# Tuning a minibinder against a Streptomyces CdiA domain

The target is a tRNA nuclease CdiA C-terminal domain-containing protein from Streptomyces.

Target sequence: MDAPRGNEPLPELTPEERTAHWGHLDEVAHRSPEDFDQLQRDPDKNGGISEPSKDEARVGLDLREQGRLPDDIQRPSVADRGEFYSPSTGRYYDIKGVHSDWPPFNNVRDKSQPFRGAYDPANNTRWVSKLSEQIVGKNRTVILDVRNANQAAIDDIKSIVEKNGWEDNVIWYP

Starting 64-residue binder: MLSRRERRRQRRANERIARYLADGIRFLLRKLERGGLSPKKERAIIALIIKLVIRLIETVAKIQ

Modelled complex:
Amino acid sequence: MDAPRGNEPLPELTPEERTAHWGHLDEVAHRSPEDFDQLQRDPDKNGGISEPSKDEARVGLDLREQGRLPDDIQRPSVADRGEFYSPSTGRYYDIKGVHSDWPPFNNVRDKSQPFRGAYDPANNTRWVSKLSEQIVGKNRTVILDVRNANQAAIDDIKSIVEKNGWEDNVIWYP
Amino acid sequence: MLSRRERRRQRRANERIARYLADGIRFLLRKLERGGLSPKKERAIIALIIKLVIRLIETVAKIQ
């Protein structure tokens, strides 16, 4: 059995690399338009399409192209089963995003105060507990989407994954 | 200087980044090909493409 490709995180992306990666995801969707149409339909929203579900579809197709997800990934047939399912392996996949600094989604953020929704290595118990629930409790593979994480968050989460022996239960994205 | 494991890890990382850079360039070239952009916008995209090409060359050099 080959060692999983890309099972270590990239360093924090530079601004130029983030720009290129955004264009890359558009190219991925362009290369597989029928699969993109199918994968963007979110079972948690009765097959509805949203900007998040389109992003999830692009991530799944990107990892598939890279050989880091099975070729047969599809959306689960029912709600609350994660983002992808592979019939050939029987595995379900969650995407878990990590954000170090972003504007508030639903309120004006006081820029003189720290961003409270960011991943905090010093205060991560709930985040780790949720990851454990996905891996151990629900027996899923978790795609750790760190494209918007700083190096401190990436390093801390890598340490957590290693300490708990979860290296084979996560896929580092991008 | 780097261990064998560290060189392999860095090579894999640079291969992934190079893939993203190449597609990013392709995406921008497609925008220029479609047309309909102001001359100012076209110049900005060309400048960004050049920057990404330089970055791609630098990244590929690290793979070898």
């Amino acid at each position: 059995m080959d060692a999983p490709r890309g099972n270590e995180p990239l360093p924090e992306l530079t601004p130029e690399e983030r720009t290129a990666h955004w264009g890359h995801l558009d190219e991925v969707a362009h290369r597989s338009p029928e699969d993109f149409d199918q994968l963007q339909r979110d079972p948690d929203k009765n097959g509805g399409i949203s900007e998040p579900s389109k992003d999830e579809a692009r991530v799944g197709l990107d990892l598939r192209e890279q050989g880091r997800l099975p070729d047969d990934i599809q959306r689960p047939s029912v709600a609350d089963r994660g983002e992808f399912y592979s019939p050939s392996t029987g595995r379900y996949y969650d995407i878990k995003g990590v954000h170090s600094d972003w504007p508030p989604f639903n309120n004006v953020r006081d820029k003189s105060q720290p961003f409270r929704g960011a991943y905090d290595p010093a205060n991560n118990t709930r985040w780790v507990s949720k990851l454990s629930e996905q891996i151990v409790g629900k027996n899923r593979t978790v795609i750790l989407d760190v494209r918007n994480a700083n190096q401190a968050a990436i390093d801390d989460i890598k340490s957590i994954v290693e300490k708990n022996g979860w290296e084979d239960n996560v896929i580092w994205y991008p | 200087m780097l261990s064998r494991r560290e060189r392999r890890r860095q090579r894999r990382a640079n291969e992934r980044i190079a893939r993203y850079l190449a597609d990013g360039i392709r995406f921008l070239l497609r925008k220029l090909e479609r047309g309909g952009l102001s001359p100012k916008k076209e110049r900005a995209i060309i400048a960004l493409i050049i920057k990404l090409v330089i970055r791609l060359i630098e990244t590929v050099a690290k793979i070898q």

Every structure and binding outcome here is a computed prediction, not a measurement.

## Along the binder's first helix

What is your verdict on swapping the binder's F to L at position 27 and R to Q at position 30: help, hindrance or neither? A large predicted hindrance relative to the parent, meaning the best design so far, which stays. F27 lies across target W22, G23, D26 and E27, whereas leucine reaches only G23. Neutral glutamine also gives up R30's salt bridge to target E27. Either loss could be responsible.

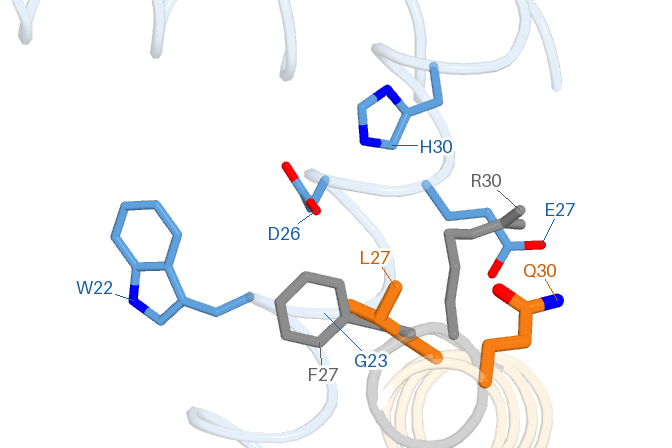
F to L at position 27 and R to Q at position 30 near target W22, G23, D26 and E27, with old side chains gray, new ones orange and target residues blue. In every panel, a dashed line is a polar contact in that particular model; the discussion ignores those that don't recur across predictions.

True or false: A to D at position 13 outperforms the parent? False, the two roughly tie in the predictions, and the parent is kept. Aspartate rests against target L10, which alanine only grazes, but binder R16 loses a hydrogen bond to the backbone of target E8. The changes may cancel.

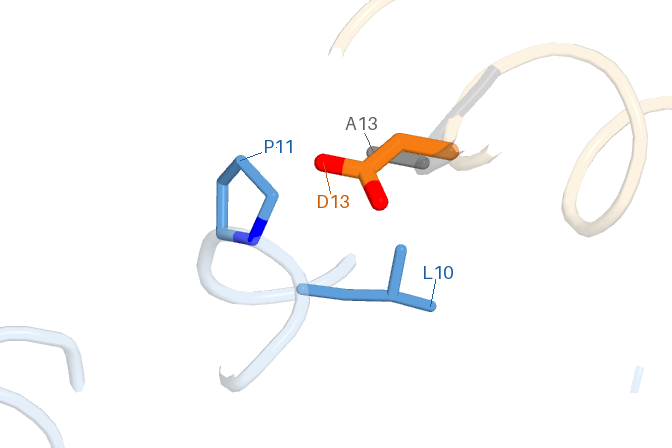
A to D at position 13 beside target L10 and P11.

Suppose we introduce Q to E at position 10 and E to R at position 58: what happens to binding? It is predicted to increase, and this mutant becomes the parent. Neither position holds on to the target, before or after. Elsewhere, binder R19 gains a salt bridge to target D62 and binder L48 settles against target E16 and T19, while binder Y20 loses its hydrogen bond to target Q66. Any benefit seems indirect.

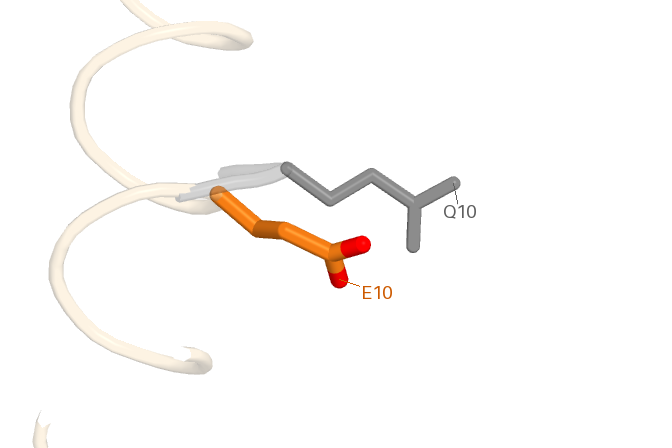
Q to E at position 10, with no target residue close enough to draw.

Is complex formation favored or disfavored by R to A at position 19, R to K at position 43 and A to I at position 47? Disfavored, the models say, so the parent stands. R19 forms salt bridges with target D62 and E65 and hydrogen-bonds to target H24, which alanine merely brushes. Positions 43 and 47, on the second helix, make no lasting contact, so losing arginine's reach and charge at 19 is the likeliest cause.

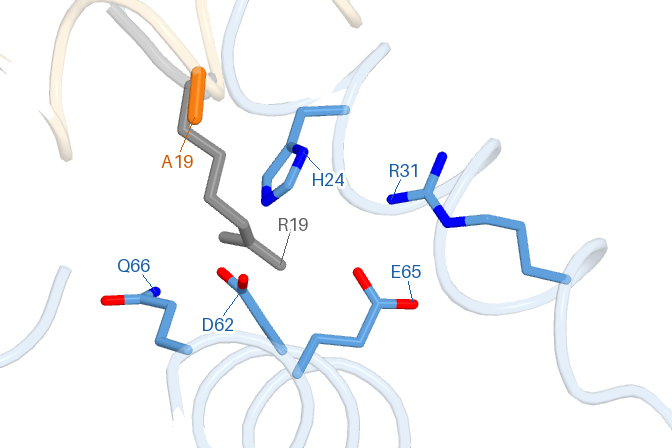
R to A at position 19 near target H24, D62, E65 and Q66.

Would you expect R to H at position 9 and L to M at position 21 to help the binder engage? No, they should hinder it, and both are dropped. Histidine leans on target E8 as arginine does, and methionine, like leucine, hardly meets the target. Binder R16 loses a hydrogen bond to the backbone of target G6, but the contacts offer little further explanation.

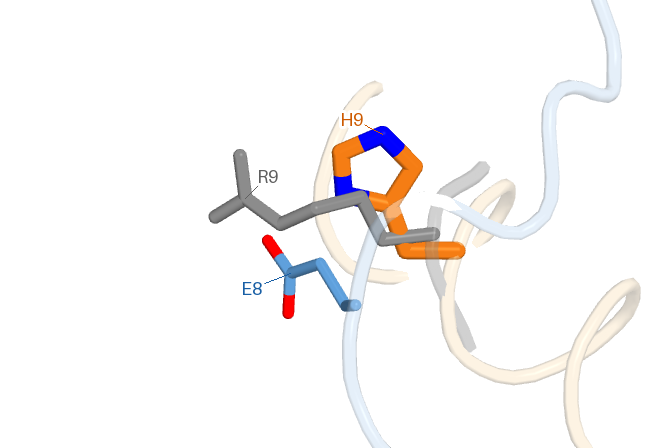
R to H at position 9 beside target E8.

How would you judge R to P at position 19 with D to S at position 23? A severe hindrance in the predictions, so neither is kept. Proline forfeits R19's salt bridges to target D62 and E65. Serine hydrogen-bonds to target H24 and E27 but loses aspartate's pairing with target R31, and the binder shifts position. Proline lacks the backbone hydrogen a helix needs, making it the stronger suspect.

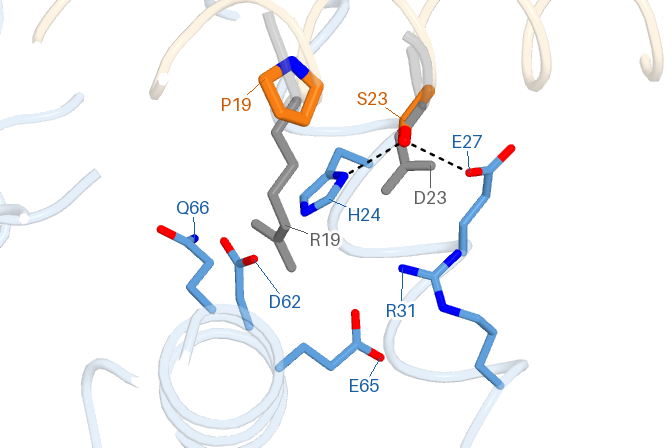
R to P at position 19 and D to S at position 23 near target H24, E27, R31, D62 and E65.

## Both helices against the target's histidines and acids

True or false: Y to E at position 20 with R to K at position 55 beats the parent? False, it is predicted to fall far short and is discarded. Lysine preserves the salt bridge to target E17. Glutamate still lies against target H21 and H24, even hydrogen-bonding to H21, but it replaces an aromatic ring with a negative charge near target D62. That repulsion may contribute, and binder R16 also slips off target G6, E8 and L10.

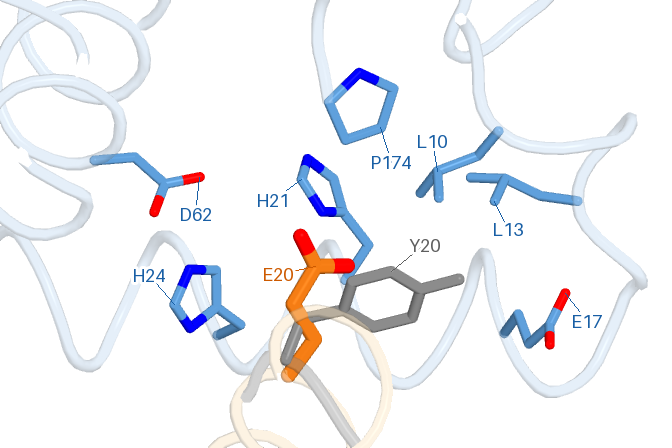
Y to E at position 20 among target H21, H24, D62 and P174.

What happens to binding with R to V at position 9, R to K at position 12 and F to M at position 27? Predicted binding drops sharply, and the parent remains. Valine still touches target E8, but lysine loses R12's contact with target R5. Methionine keeps target G23 while trading D26 for E27. A flexible chain may cover this patch less well than a flat ring, though the swaps cannot be separated.

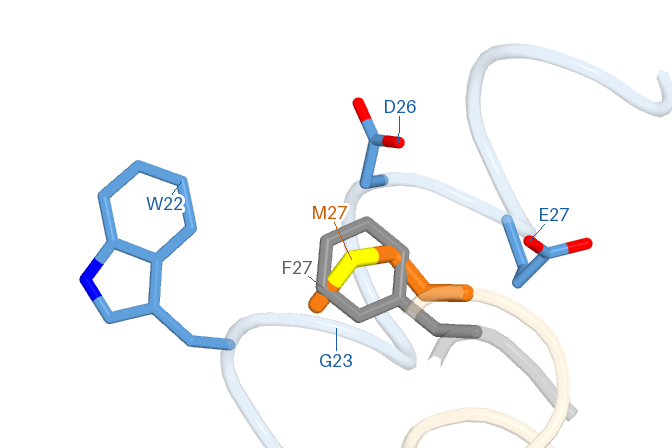
F to M at position 27 against target W22, G23, D26 and E27.

Does E to S at position 15 favor or disfavor the complex? It is computed to disfavor it and is left behind. Neither side chain has a stable target contact. Binder Y20 gains hydrogen bonds to target Q66 and P174, while binder L48 leaves target E16, which hardly explains the decline. Perhaps serine, a weaker helix former, makes the helix less steady.

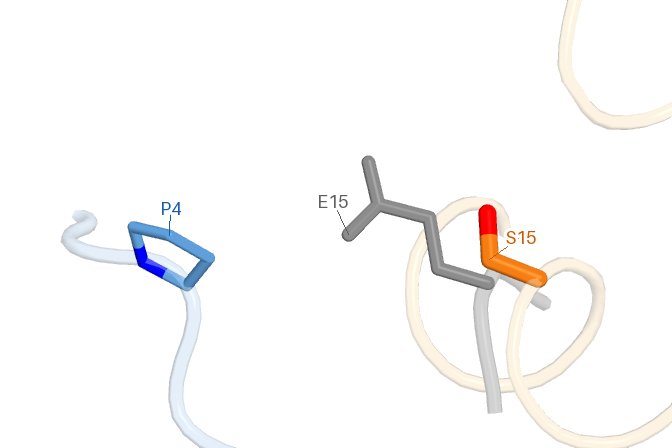
E to S at position 15 near target P4.

## The target's loops and the helix around E27

Should R to Y at position 16, R to L at position 26 and F to A at position 27 help engagement? No, they are predicted to hinder it greatly, so the parent holds. R16 hydrogen-bonds to the backbone of target G6, E8, W172 and P174, tying together both ends of the target chain. Tyrosine makes none of these bonds and lies against target R5 and Q66 instead. Leucine at 26 meets target E27, but alanine at 27 loses target D26. The losses at 16 and 27 probably both matter.

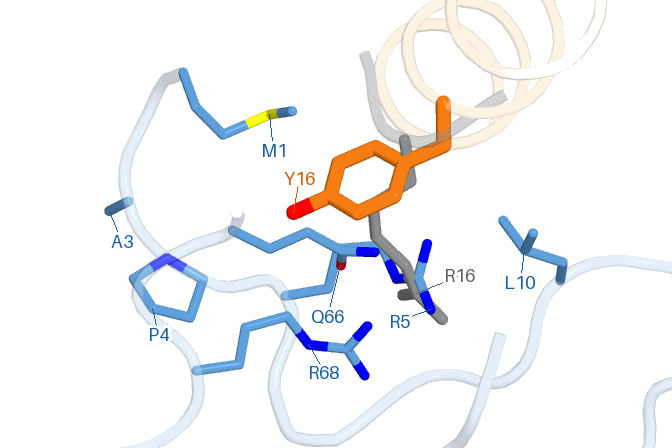
R to Y at position 16 near target R5, L10, Q66 and R68.

Is D to G at position 23 a help, a hindrance or neither? A predicted help, and this mutant is the new parent. Glycine surrenders a hydrogen bond to target H24 and a salt bridge to target R31. However, the aspartate also presses against target E27, another acid. With it gone, binder R26 forms a salt bridge to that glutamate and binder R19 settles on target H24. Relief of crowding or repulsion may outweigh the lost bonds.

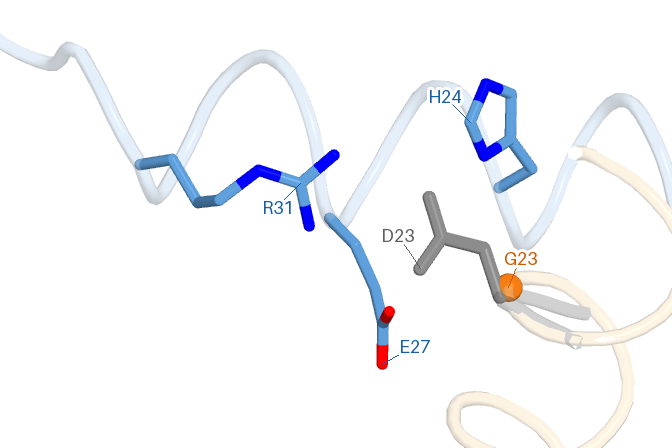
D to G at position 23 near target H24, E27 and R31.

True or false: R to D at position 16 with R to Y at position 30 outdoes the parent? False, it does far worse in the models and is set aside. Aspartate still touches target L10 but cannot donate R16's hydrogen bonds to the backbone of target E8, W172 and P174. Tyrosine loses R30's salt bridge to target E27. Both sites appear to suit a long, positive side chain.

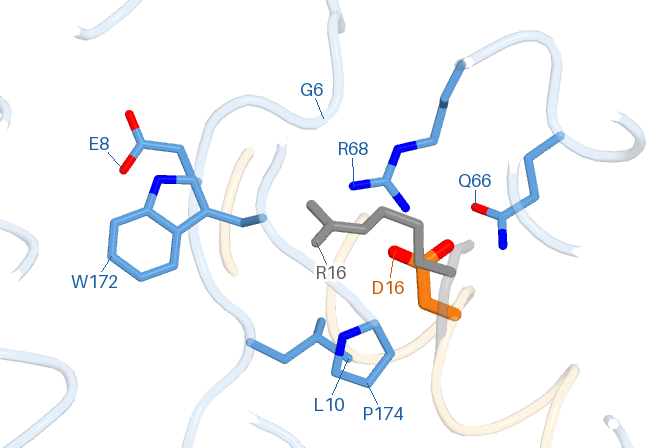
R to D at position 16 near target E8, L10, W172 and P174.

If we introduce A to D at position 13, E to R at position 15 and I to R at position 57, how does binding respond? It is predicted to rise, and all three swaps pass into the parent. D13 rests on target L10, while neither arginine holds a target residue. Binder Y20 gains hydrogen bonds to target Q66 and the P174 backbone, although binder R16 loses those to target E8 and W172. D13 alone made no clear difference earlier, so the arginines may matter, perhaps by adding positive charge near an acidic surface.

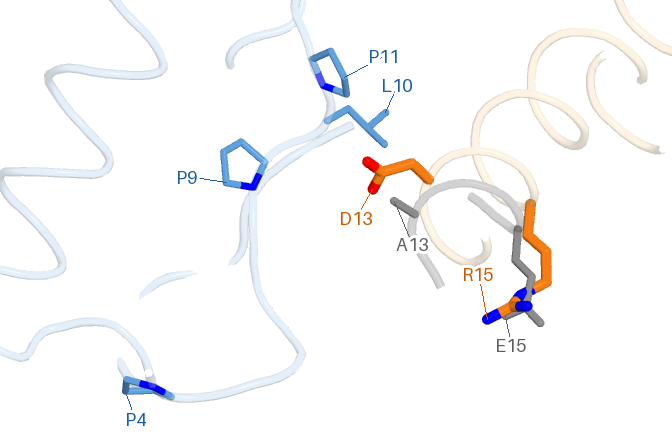
A to D at position 13 and E to R at position 15 near target P4, P9, L10 and P11.

Is the complex favored by R to Y at position 9, R to T at position 16 and G to H at position 24? No, it is strongly disfavored in the predictions, and the parent stays. The mutant finds no reliable placement, so its contacts are unknown. In the parent, R9 pairs with target E8, R16 lies on target L10 and R68, and G24 sits close to target A20, G23 and H24, where histidine may not fit.

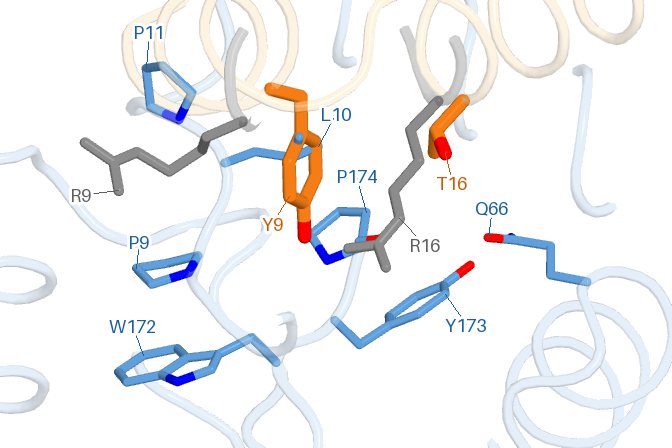
R to Y at position 9 and R to T at position 16, laid onto the parent's pose near target P9, L10, W172 and P174.

Would you expect R to A at position 19 and R to I at position 26 to aid engagement? No, they should hinder it, and neither is adopted. Isoleucine touches target E27 as R26 does, though without a complementary charge. Alanine largely loses R19's contact with target H24 and Q66. This echoes the earlier alanine mutant, although position 19 never changes alone.

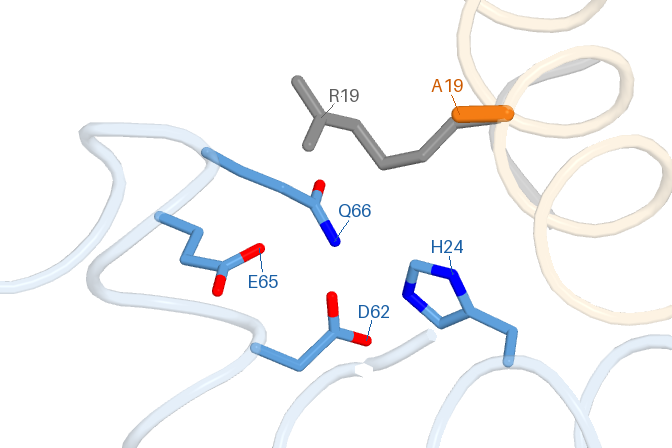
R to A at position 19 near target H24 and Q66.

What do you make of R to K at position 16, F to L at position 27 and K to F at position 51? A modelled hindrance, so the parent is retained. Lysine keeps target L10 and hydrogen-bonds to the backbone of target P174, apparently a fair substitute. Leucine again reaches only target G23, and F51 touches target E16 without the salt bridge. Those losses seem more likely to explain the decline.

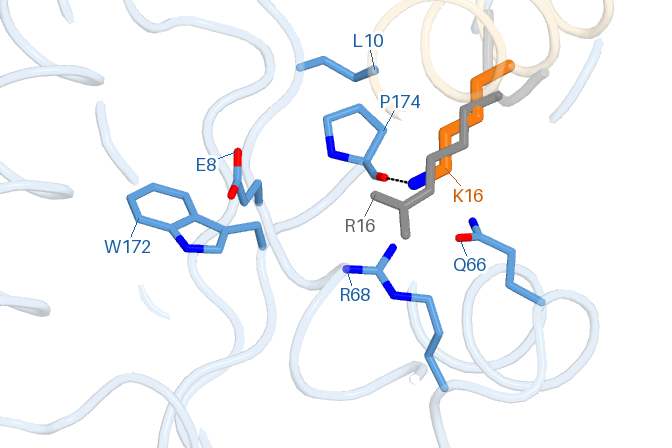
R to K at position 16 near target L10, R68 and P174.

True or false: R to F at position 9 with L to W at position 21 surpasses the parent? False, it is predicted to do much worse and is not carried forward. The models cannot place it with confidence. Phenylalanine cannot reproduce R9's salt bridge to target E8, and tryptophan may be too bulky where L21 skims target A20, but both explanations are conjecture.

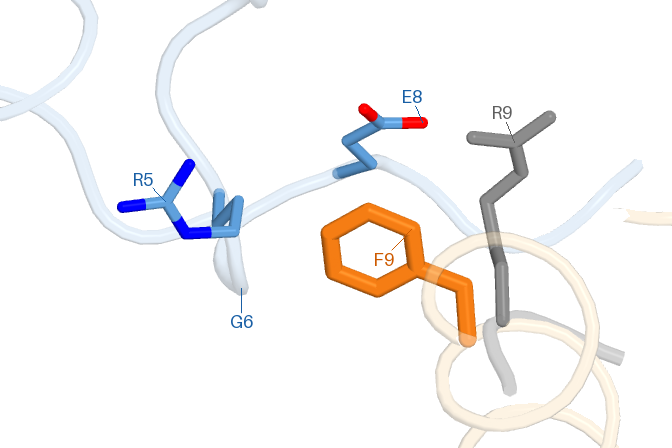
R to F at position 9, laid onto the parent's pose near target R5, G6 and E8.

## What this target wants from a binder

The best design carries E10, D13, R15, G23, R57 and R58. It is predicted to bind far better than the starting design, with a confidently modelled interface.

Final sequence: MLSRRERRRERRDNRRIARYLAGGIRFLLRKLERGGLSPKKERAIIALIIKLVIRLRRTVAKIQ

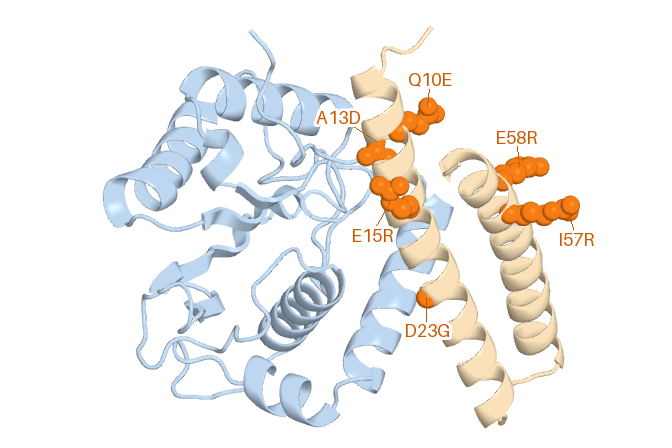
The final complex, with the target pale blue, the binder pale orange and side chains that differ from the start as orange spheres.

The predictions favor positive side chains facing the target's acids: binder R9 at target E8, R26 and R30 around target D26 and E27, and K51 and R55 at target E16 and E17. They also favor long arginines at 16, against target L10 near the chain's end, and at 19, against target H24 and Q66.

Aromatic rings cover the surface between these charges, with binder Y20 on target H21, H24 and P174, and binder F27 across target W22, G23, D26 and E27. At binder position 23, glycine is preferred to aspartate. Positions outside the interface matter too, as serine at 15 shows.

The predictions argue against acids at 16 or 20, proline at 19, giving up the ring at 27, and bulky residues at 21 or 24. These warnings all come from combined swaps, so each is an inference about the individual position.